# Shaping an antibody Fv against the toxin CcdB

The starting design is an antibody Fv modelled against CcdB, a bacterial toxin that poisons DNA gyrase. All structures and binding changes here are computational predictions, and none was observed in an experiment.

Target: MNRFDVVRNGDSASQRRVPYLLIVQSELLADFPTHVVVPLIRQKGVGSTPASLLNPRFDIENETLVMFTQQLAGLPKRYLGKLVCNLEAQRNTIVRALDFLFDGI

Starting design: VH: EVKLVESGGGLVAPGGSLKLSCAASGFTSDTPYMSWVRQTPEKRLEWVAYILVLLGIKYYPDTVKGRFTISRDNAKNTLYLQMSSLKSEDTAIYYCIRASLFSAYWGQGTTLTVSS VL: DVLMTQTPLSLPVSLGDQASISCRSSQTLANGLGIIFLEWYLQKPGQSPKLLIYRASNRFSGVPDRFSGSGSGTDFTLKISRVEAEDLGVYYCFQGHYEQHTFGGGTKLEIK

Predicted structure:
């Protein structure tokens, strides 16, 4: 489990609304009881929320997903499904969204 | 304006059931958690359930697991606590909370008394 | 389960005194981003608890600057630089880091 891994949402009740989870914690902390994740939701599911520093978009499995940064949460490993891809190449975009959440810049 | 209003408390016999409601308003998408916390007659605060607003994942302590169910109606912006198999130890003021890493807002509470 | 131990249980003060309340957790409260999910609450008589400090050291909106939170790891402190009558009541610490959320047992701040 590496930082910026995209995994399937392991929770069957929310998979349609939230198909993927983005791992945002360091892989050095993989033994922590919870993993800090950000939900990735379908563009249609965010209503009229525009693209922004806080809510960047990523293409995953031929679909545009929105990083819903304000819904960041710690989840037990059992809710983290199979690895889909890794967004390391988009590190700066993801880190800026996290910085904006905490600092407003 | 952030506002939480609990309702549905009352007097219930042991083994009975009751459903609490919490109407929430004024919240933004940056408040990802809702929970129920109770305050016992001894003034101890005990968490009894929380739900992640977006993911819908629910958590319970062992003391209420299997007896209490937290749920949320997104359209009505209302949080619920369904309680069954009630015991005298469940007597408390029940608070509804909406929170994030930056905030926590509590309602005024609704009282449950479980007594013969 | 994470135990949250508050000391003292009762803290008698004179108005204008500095007050210090300790909260110790049985395990570290930092998550995988280094965020400390430790909160302080004040409950005045007849009211619901009100948030004072979030993420160990950040004052919530409207909380006077005489309140300060500090600590890391497992040891946390709430300080009141000059106690006023409106500060009297019961203080609770809270952890939300683990699946099982836990409150401390409370500290009653009261007049000598």
């Amino acid at each position: 489990m590496n930082r910026f891994d995209v995994v399937r949402n392991g929770d069957s009740a929310s998979q349609r609304r939230v198909p993927y989870l983005l791992i945002v914690q360091s892989e050095l902390l993989a033994d922590f009881p919870t993993h800090v994740v950000v939900p990735l939701i379908r563009q249609k599911g965010v209503g009229s929320t525009p693209a922004s520093l806080l809510n960047p978009r990523f293409d995953i499995e031929n679909e545009t997903l929105v990083m819903f940064t304000q819904q960041l949460a710690g989840l037990p490993k059992r809710y983290l499904g199979k690895l889909v891809c890794n967004l390391e190449a988009q590190r700066n975009t993801i880190v800026r969204a996290l910085d904006f959440l905490f600092d407003g810049i | 304006e952030v506002k939480l209003v609990e309702s549905g408390g009352g007097l219930v016999a042991p083994g009975g059931s009751l459903k609490l409601s919490c109407a929430a308003s004024g919240f933004t998408s940056d408040t990802p958690y809702m929970s129920w916390v109770r305050q016992t007659p001894e003034k101890r605060l005990e968490w009894v359930a929380y739900i992640l607003v977006l993911l819908g994942i629910k958590y319970y302590p062992d003391t209420v697991k299997g007896r209490f169910t937290i749920s949320r109606d997104n359209a009505k912006n209302t949080l619920y606590l369904q309680m069954s198999s009630l015991k005298s130890e469940d007597t408390a003021i029940y608070y509804c909370i909406r929170a994030s890493l930056f905030s926590a807002y509590w309602g005024q509470g609704t009282t449950l008394t479980v007594s013969s | 389960d994470v135990l949250m131990t508050q000391t003292p249980l009762s803290l008698p003060v004179s108005l204008g005194d500095q007050a210090s309340i300790s909260c110790r957790s049985s395990q570290t409260l930092a998550n995988g981003l280094g965020i400390i999910f430790l909160e302080w609450y004040l409950q005045k008589p007849g009211q619901s608890p009100k948030l004072l400090i979030y993420r160990a050291s950040n004052r919530f909106s409207g909380v006077p600057d005489r309140f300060s939170g500090s600590g890391s790891g497992t040891d946390f402190t709430l300080k009141i630089s000059r106690v006023e009558a409106e500060d009297l009541g019961v203080y609770y610490c809270f952890q939300g880091h683990y699946e099982q959320h836990t409150f401390g047992g409370g500290t009653k701040l009261e007049i000598k």

Residues are numbered sequentially along each chain, rather than by an antibody scheme. In VH, CDR-H2 lays Leu54, Leu55 and Ile57 across a largely nonpolar target surface that includes Val18, Pro39, Phe68 and Leu75. CDR-H1 sits by target Gln70 and Gln71, and CDR-H3 meets target Leu101 and Phe102. In VL, CDR-L1 reaches target Val24, Val36 and Phe102, while CDR-L3 lies by target Pro33, Pro76 and Arg78.

Each mutant is built on and compared with the parent sequence, meaning the best design so far.

## CDR-H2 and the surrounding loops

VH Asp30 rests against target Gln70, VH Leu55 against target Val18 and Leu75, and VL Ile35 against target Phe102. Is VH D30F + VH L55E + VL I35L predicted to bind more tightly or more loosely than the parent sequence? Far more loosely. The model finds no reliable pose, so the new contacts are unknown. A charge on the nonpolar patch under VH 55 is a plausible cause, but the swaps cannot be separated.

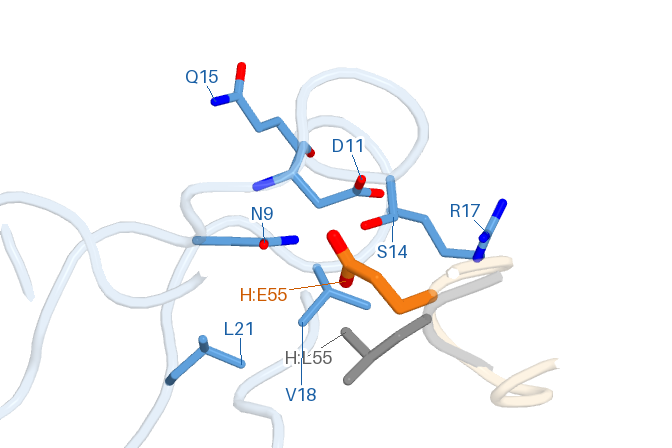
VH L55E is laid onto the parent pose near target Val18 and Leu21, with the old side chain gray, the new one orange and target residues blue. Only one of the repeated predictions is pictured each time, with dashes for its possible hydrogen bonds; only those that persist from model to model count as bonds in the text.

VH Gly56 grazes target Arg17, VH Tyr59 leans on target Pro76, and VL Gly32 skims the surface around target Gln25 and Ser26. Is VH G56Y + VH Y59I + VL G32D favourable for predicted binding? It looks neutral, so the parent stays. VH Ile59 meets target Tyr79 instead, while the other new side chains make only glancing contact. Gains and losses elsewhere may cancel.

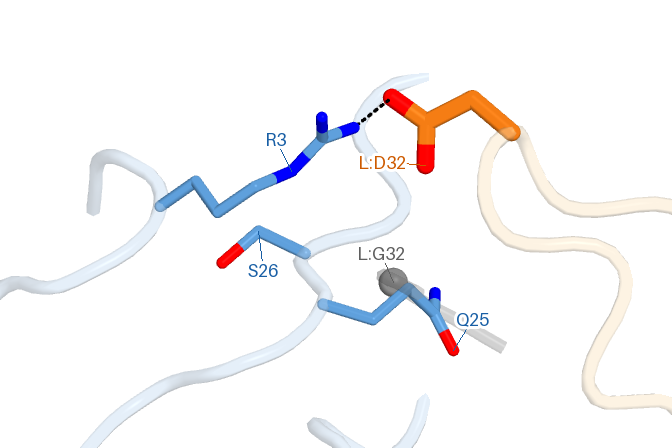
VL G32D is shown near target Gln25 and Ser26, with the old binder laid onto the new pose.

VH Phe102 sits against target Leu101 and Phe102. Would you keep VH F102Y or drop it? Predicted binding hardly shifts, and the parent stays. The tyrosine holds target Leu101 but loses target Phe102, so the ring may still do enough despite its added hydroxyl.

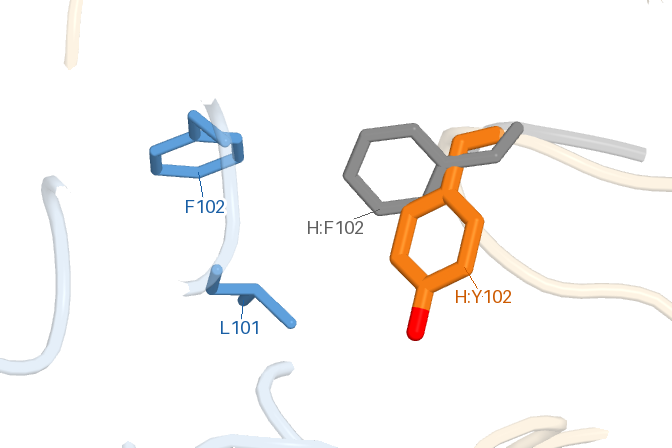
VH F102Y is shown beside target Leu101 and Phe102.

VH Leu54 nestles among target Arg17, Val18, Pro39, Phe68 and Gln71, with a backbone hydrogen bond to Arg17. What does VH L54H do to predicted affinity? It lowers it sharply. Histidine adds a backbone bond to target Gln71 and reaches Ile41, but leaves Val18 and Pro39. This lone swap suggests that the hollow needs nonpolar filling more than another hydrogen bond.

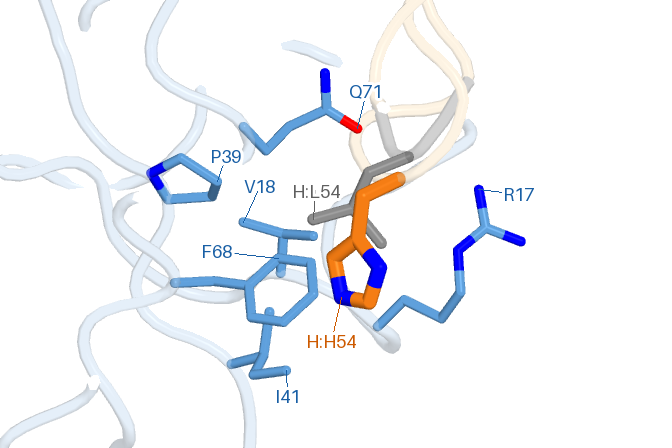
VH L54H is shown among target Val18, Pro39, Ile41, Phe68 and Gln71.

## CDR-H1 and its fellow loops

VH Pro32 touches target Gln71, VL Gly32 lies lightly by target Gln25, and VL Glu99 meets target Pro76 and forms a salt bridge with Arg78. Does VH P32N + VL G32M + VL E99Q tighten or loosen modelled binding? It loosens it greatly. VH Asn32 bonds to the backbone of target Gln70 and VL Met32 rests on Gln25, but the salt bridge goes. CDR-L1 also loses contacts with target Val24 and Val36, perhaps because methionine displaces the loop.

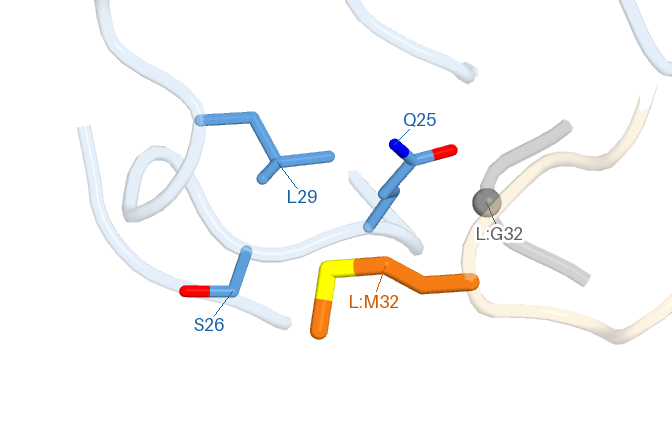
VL G32M is shown near target Gln25, Ser26 and Leu29, with the old binder laid onto the new pose.

VH Asp30 and Pro32 touch target Gln70 and Gln71 respectively, and VL Leu33 covers target Val24 and Val36. Is VH D30P + VH P32E + VL L33S favourable? It is predicted to be strongly unfavourable, and no dependable pose emerges. Serine is probably too small and polar to cover the valines, though moving a proline could also distort CDR-H1.

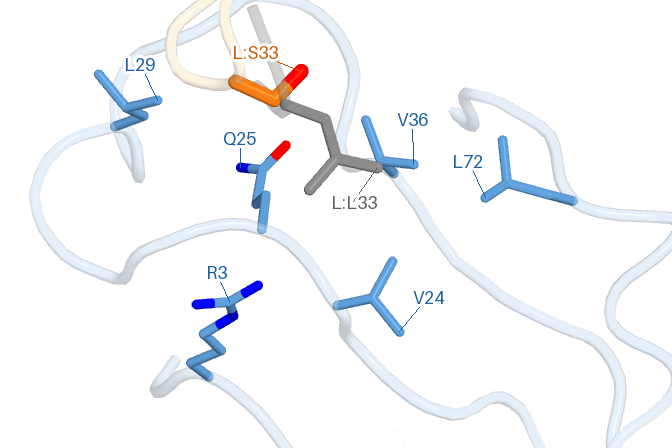
VL L33S is laid onto the parent pose near target Val24 and Val36.

VH Ser29 lies by target Phe68 and Gln71, VH Leu55 on target Val18 and Leu75, and VL Tyr98 on target Pro33. Is VH S29W + VH L55F + VL Y98F worth keeping? Computed binding is about level, so the parent stays. VH Trp29 keeps the serine's contacts, VH Phe55 extends to target Leu21 and Pro39, and VL Phe98 loses steady contact. The patch under VH 55 seems to accept a larger hydrophobic group.

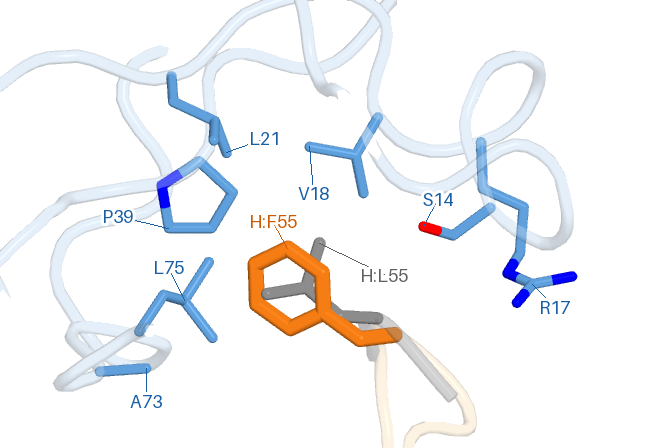
VH L55F is shown among target Val18, Leu21, Pro39 and Leu75.

VH Leu101 presses against target Phe102. How does VH L101P affect predicted affinity? It holds steady, and the swap is not carried forward. Proline only brushes that ring, suggesting that the leucine's contact contributes little.

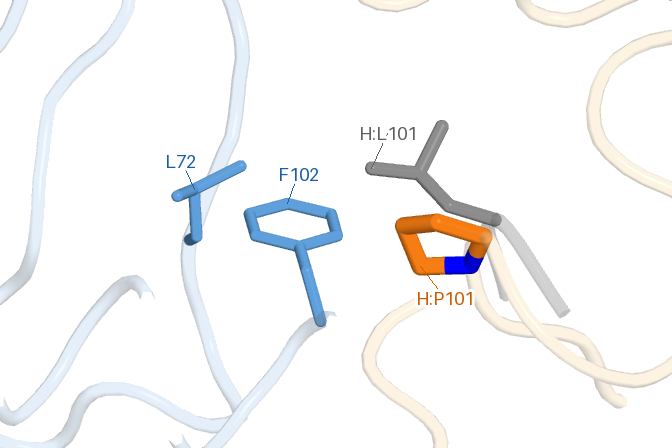
VH L101P is shown near target Leu72 and Phe102.

VL His97 makes only faint contact with target Thr34. Should we expect VL H97A to bind more tightly or more loosely? More tightly, by prediction, and it becomes the parent sequence. Alanine is just as peripheral, while VH Thr31 gains a backbone hydrogen bond to target Gln71. That bond also appears in mutants that did not improve, so the contacts leave the gain unexplained.

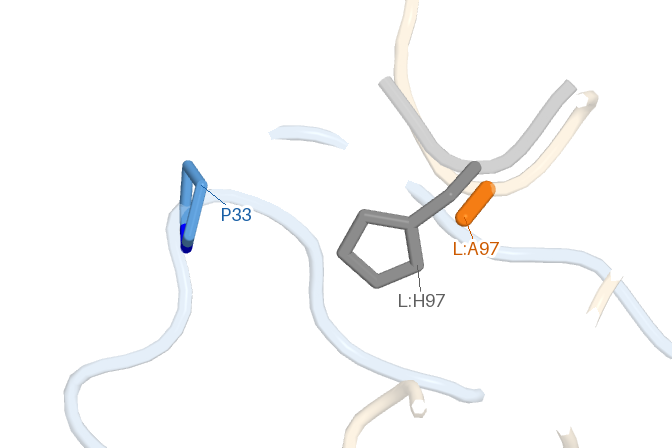
VL H97A is shown near target Pro33.

## The CDR-H2 side chains

VH Leu55 covers target Val18 and Leu75, VL Leu33 covers target Val24 and Val36, and VL Glu99 pairs with target Arg78. Does the model favour VH L55R + VL L33Q + VL E99V? No, predicted binding falls steeply and the pose is uncertain. Replacing both leucines with polar residues probably spoils their nonpolar contacts, although no single swap can be blamed.

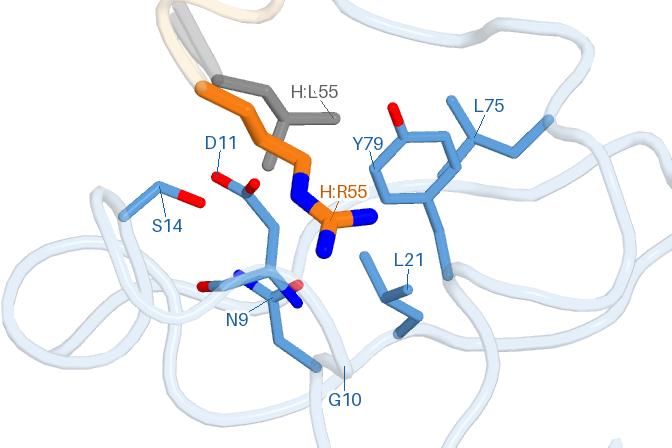
VH L55R is laid onto the parent pose near target Asp11, Leu21, Leu75 and Tyr79.

VH Asp30 now touches target Phe68, Gln70 and Gln71, VH Leu54 fills its hollow, and VL Arg55 lies against target Phe102. Would you keep or drop VH D30A + VH L54R + VL R55L? Drop it, since predicted binding suffers badly. The model cannot place this mutant with confidence. Arginine in a nonpolar hollow near target Arg17 is a likely culprit, in line with the histidine result.

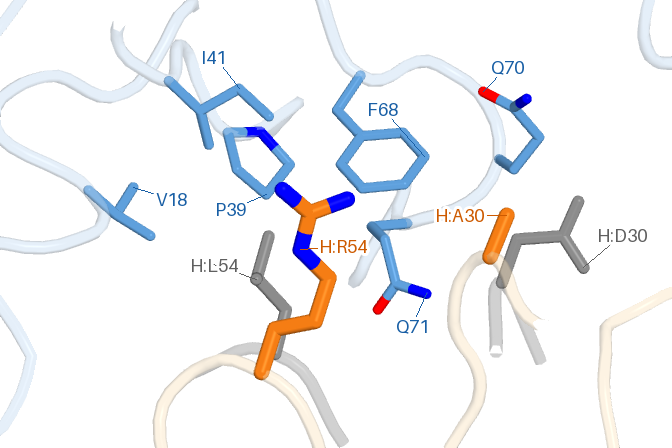
VH L54R and VH D30A are laid onto the parent pose near target Val18, Pro39, Phe68 and Gln70.

VH Leu54 contacts target Val18, Pro39, Phe68 and Gln71, VL Ala30 grazes target Phe32, and VL His101 has no lasting contact. What happens to computed affinity with VH L54E + VL A30Q + VL H101R? It drops a long way. The glutamate forms a salt bridge with target Arg17 but, like histidine, abandons Val18 and Pro39. The VL swaps change little locally, so lost nonpolar packing is the likeliest reason.

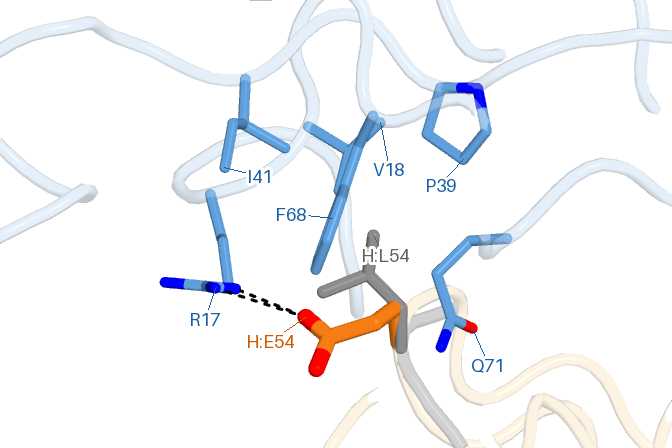
VH L54E is shown among target Arg17, Val18, Pro39 and Phe68.

VH Tyr59 now hovers over target Pro76, Arg78 and Tyr79, VH Leu101 touches target Phe102, and VL Gly34 has no steady partner. Is VH Y59R + VH L101I + VL G34S predicted to bind more tightly or more loosely? More loosely. VH Ile101 keeps its contact and VL Ser34 makes none. VH Arg59 meets target Pro76 and hydrogen bonds to Tyr79, but repulsion from nearby Arg78 may outweigh this.

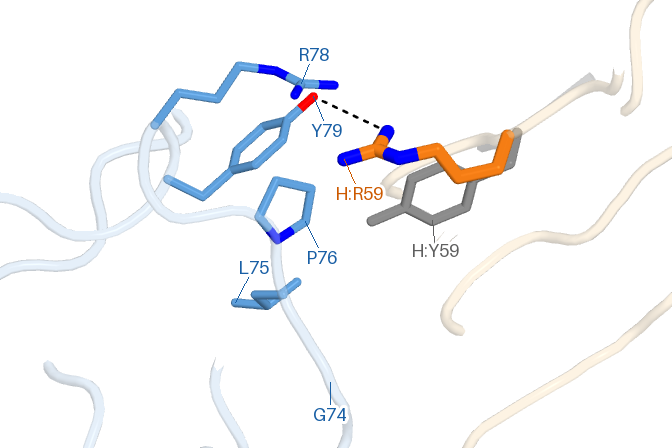
VH Y59R is shown beside target Pro76, Arg78 and Tyr79.

## The rim of the interface and CDR-L1

VH Pro32 now just skims target Gln70 to Leu72, VH Gly56 grazes target Arg17, and VL Glu99 holds its salt bridge to target Arg78. Is VH P32N + VH G56D + VL E99T favourable or unfavourable? It is predicted to be favourable, and all three swaps enter the parent sequence. VH Asn32 bonds to the backbone of target Gln70, VH Asp56 lies lightly by Ala13 and Arg17, and VL Thr99 rests on Pro76. The salt bridge appears dispensable. Credit remains shared, especially as P32N also featured in a much poorer mutant.

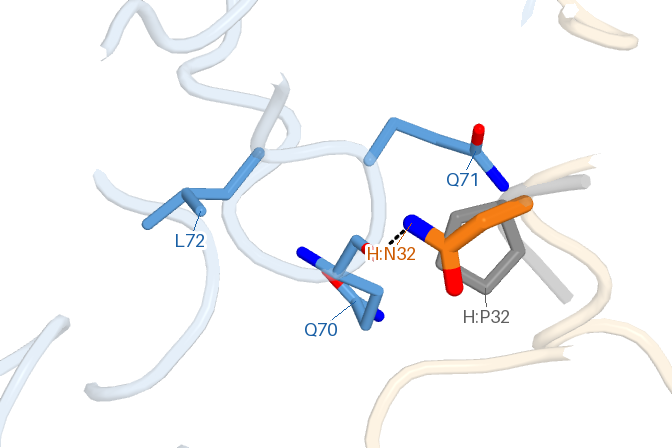
VH P32N is shown beside target Gln70, Gln71 and Leu72.

VL Ala30 brushes target Phe32, VL Leu33 covers target Val24, Gln25 and Val36, and VL Ile35 meets target Phe102. Would you keep VL A30E + VL L33R + VL I35F? No, modelled binding is far weaker. VL Glu30 and Phe35 keep their predecessors' partners, but VL Arg33 turns to target Val95 and forms a salt bridge with Asp99. CDR-L1 loses its hold on target Val36 and a backbone bond to Ser26, which the new ion pair apparently cannot repay.

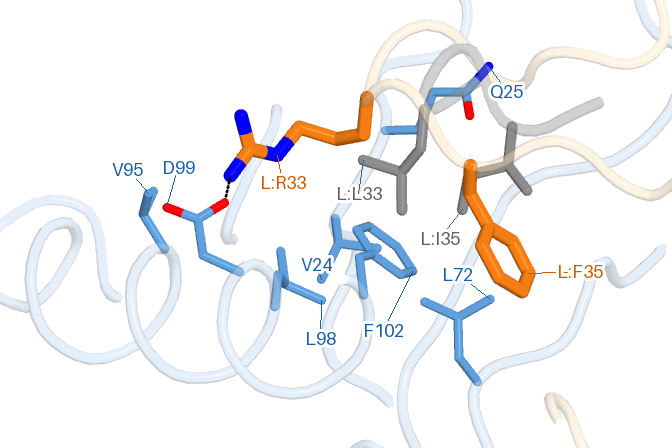
VL L33R and VL I35F are shown near target Val24, Val95, Asp99 and Phe102.

VH Ala99, VH Ser100 and VL Phe37 make no sustained contact with the target. What does VH A99G + VH S100N + VL F37S do to predicted affinity? It raises it, and the swaps are kept. The new residues also stay off the target. VH Leu52 regains contact with target Ala73, while VH Asn32 loses its bond to Gln70. The loops may settle differently, but the contacts give no clear explanation.

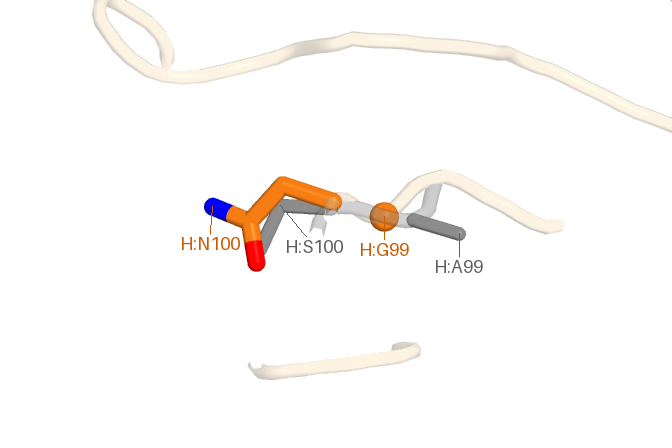
VH A99G and VH S100N are shown with no target residue close enough to be drawn.

## What CcdB wants from a binder

That last mutant is the best overall. It carries VH P32N + G56D + A99G + S100N and VL F37S + H97A + E99T, has a confidently modelled interface, and is predicted to bind far better than the starting design.

Final design: VH: EVKLVESGGGLVAPGGSLKLSCAASGFTSDTNYMSWVRQTPEKRLEWVAYILVLLDIKYYPDTVKGRFTISRDNAKNTLYLQMSSLKSEDTAIYYCIRGNLFSAYWGQGTTLTVSS VL: DVLMTQTPLSLPVSLGDQASISCRSSQTLANGLGIISLEWYLQKPGQSPKLLIYRASNRFSGVPDRFSGSGSGTDFTLKISRVEAEDLGVYYCFQGAYTQHTFGGGTKLEIK

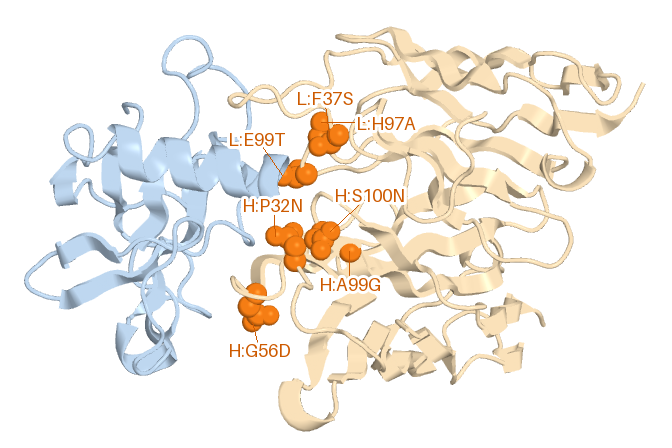
The final complex shows the target in pale blue and the binder in pale orange, with side chains that differ from the start as orange spheres.

The predictions favour preserving the nonpolar core. The clearest case is leucine at VH 54, against target Val18, Pro39 and Phe68. They also favour leucine at VH 55, where phenylalanine seems tolerated, and leucine at VL 33 over target Val24 and Val36, though these positions changed only alongside others. VH Ile57, never varied, rests on target Leu75 and Tyr79. Either phenylalanine or tyrosine serves at VH 102, and VH 101 looks forgiving.

Gains in the model come from the rim and from residues with little or no target contact. The favoured combination has small side chains at VL 37, VL 97 and VH 99, and threonine at VL 99 against target Pro76. It also has asparagine at VH 32, which ends up bonded to the backbone of target Leu72. Among these, only alanine at VL 97 was tested alone.

The predictions argue against polar or charged replacements for the three core leucines, even when they offer a salt bridge, and more tentatively against a positive charge beside target Arg78. Every mutant that replaced VH Asp30 also fared badly, though each disturbed a core leucine too.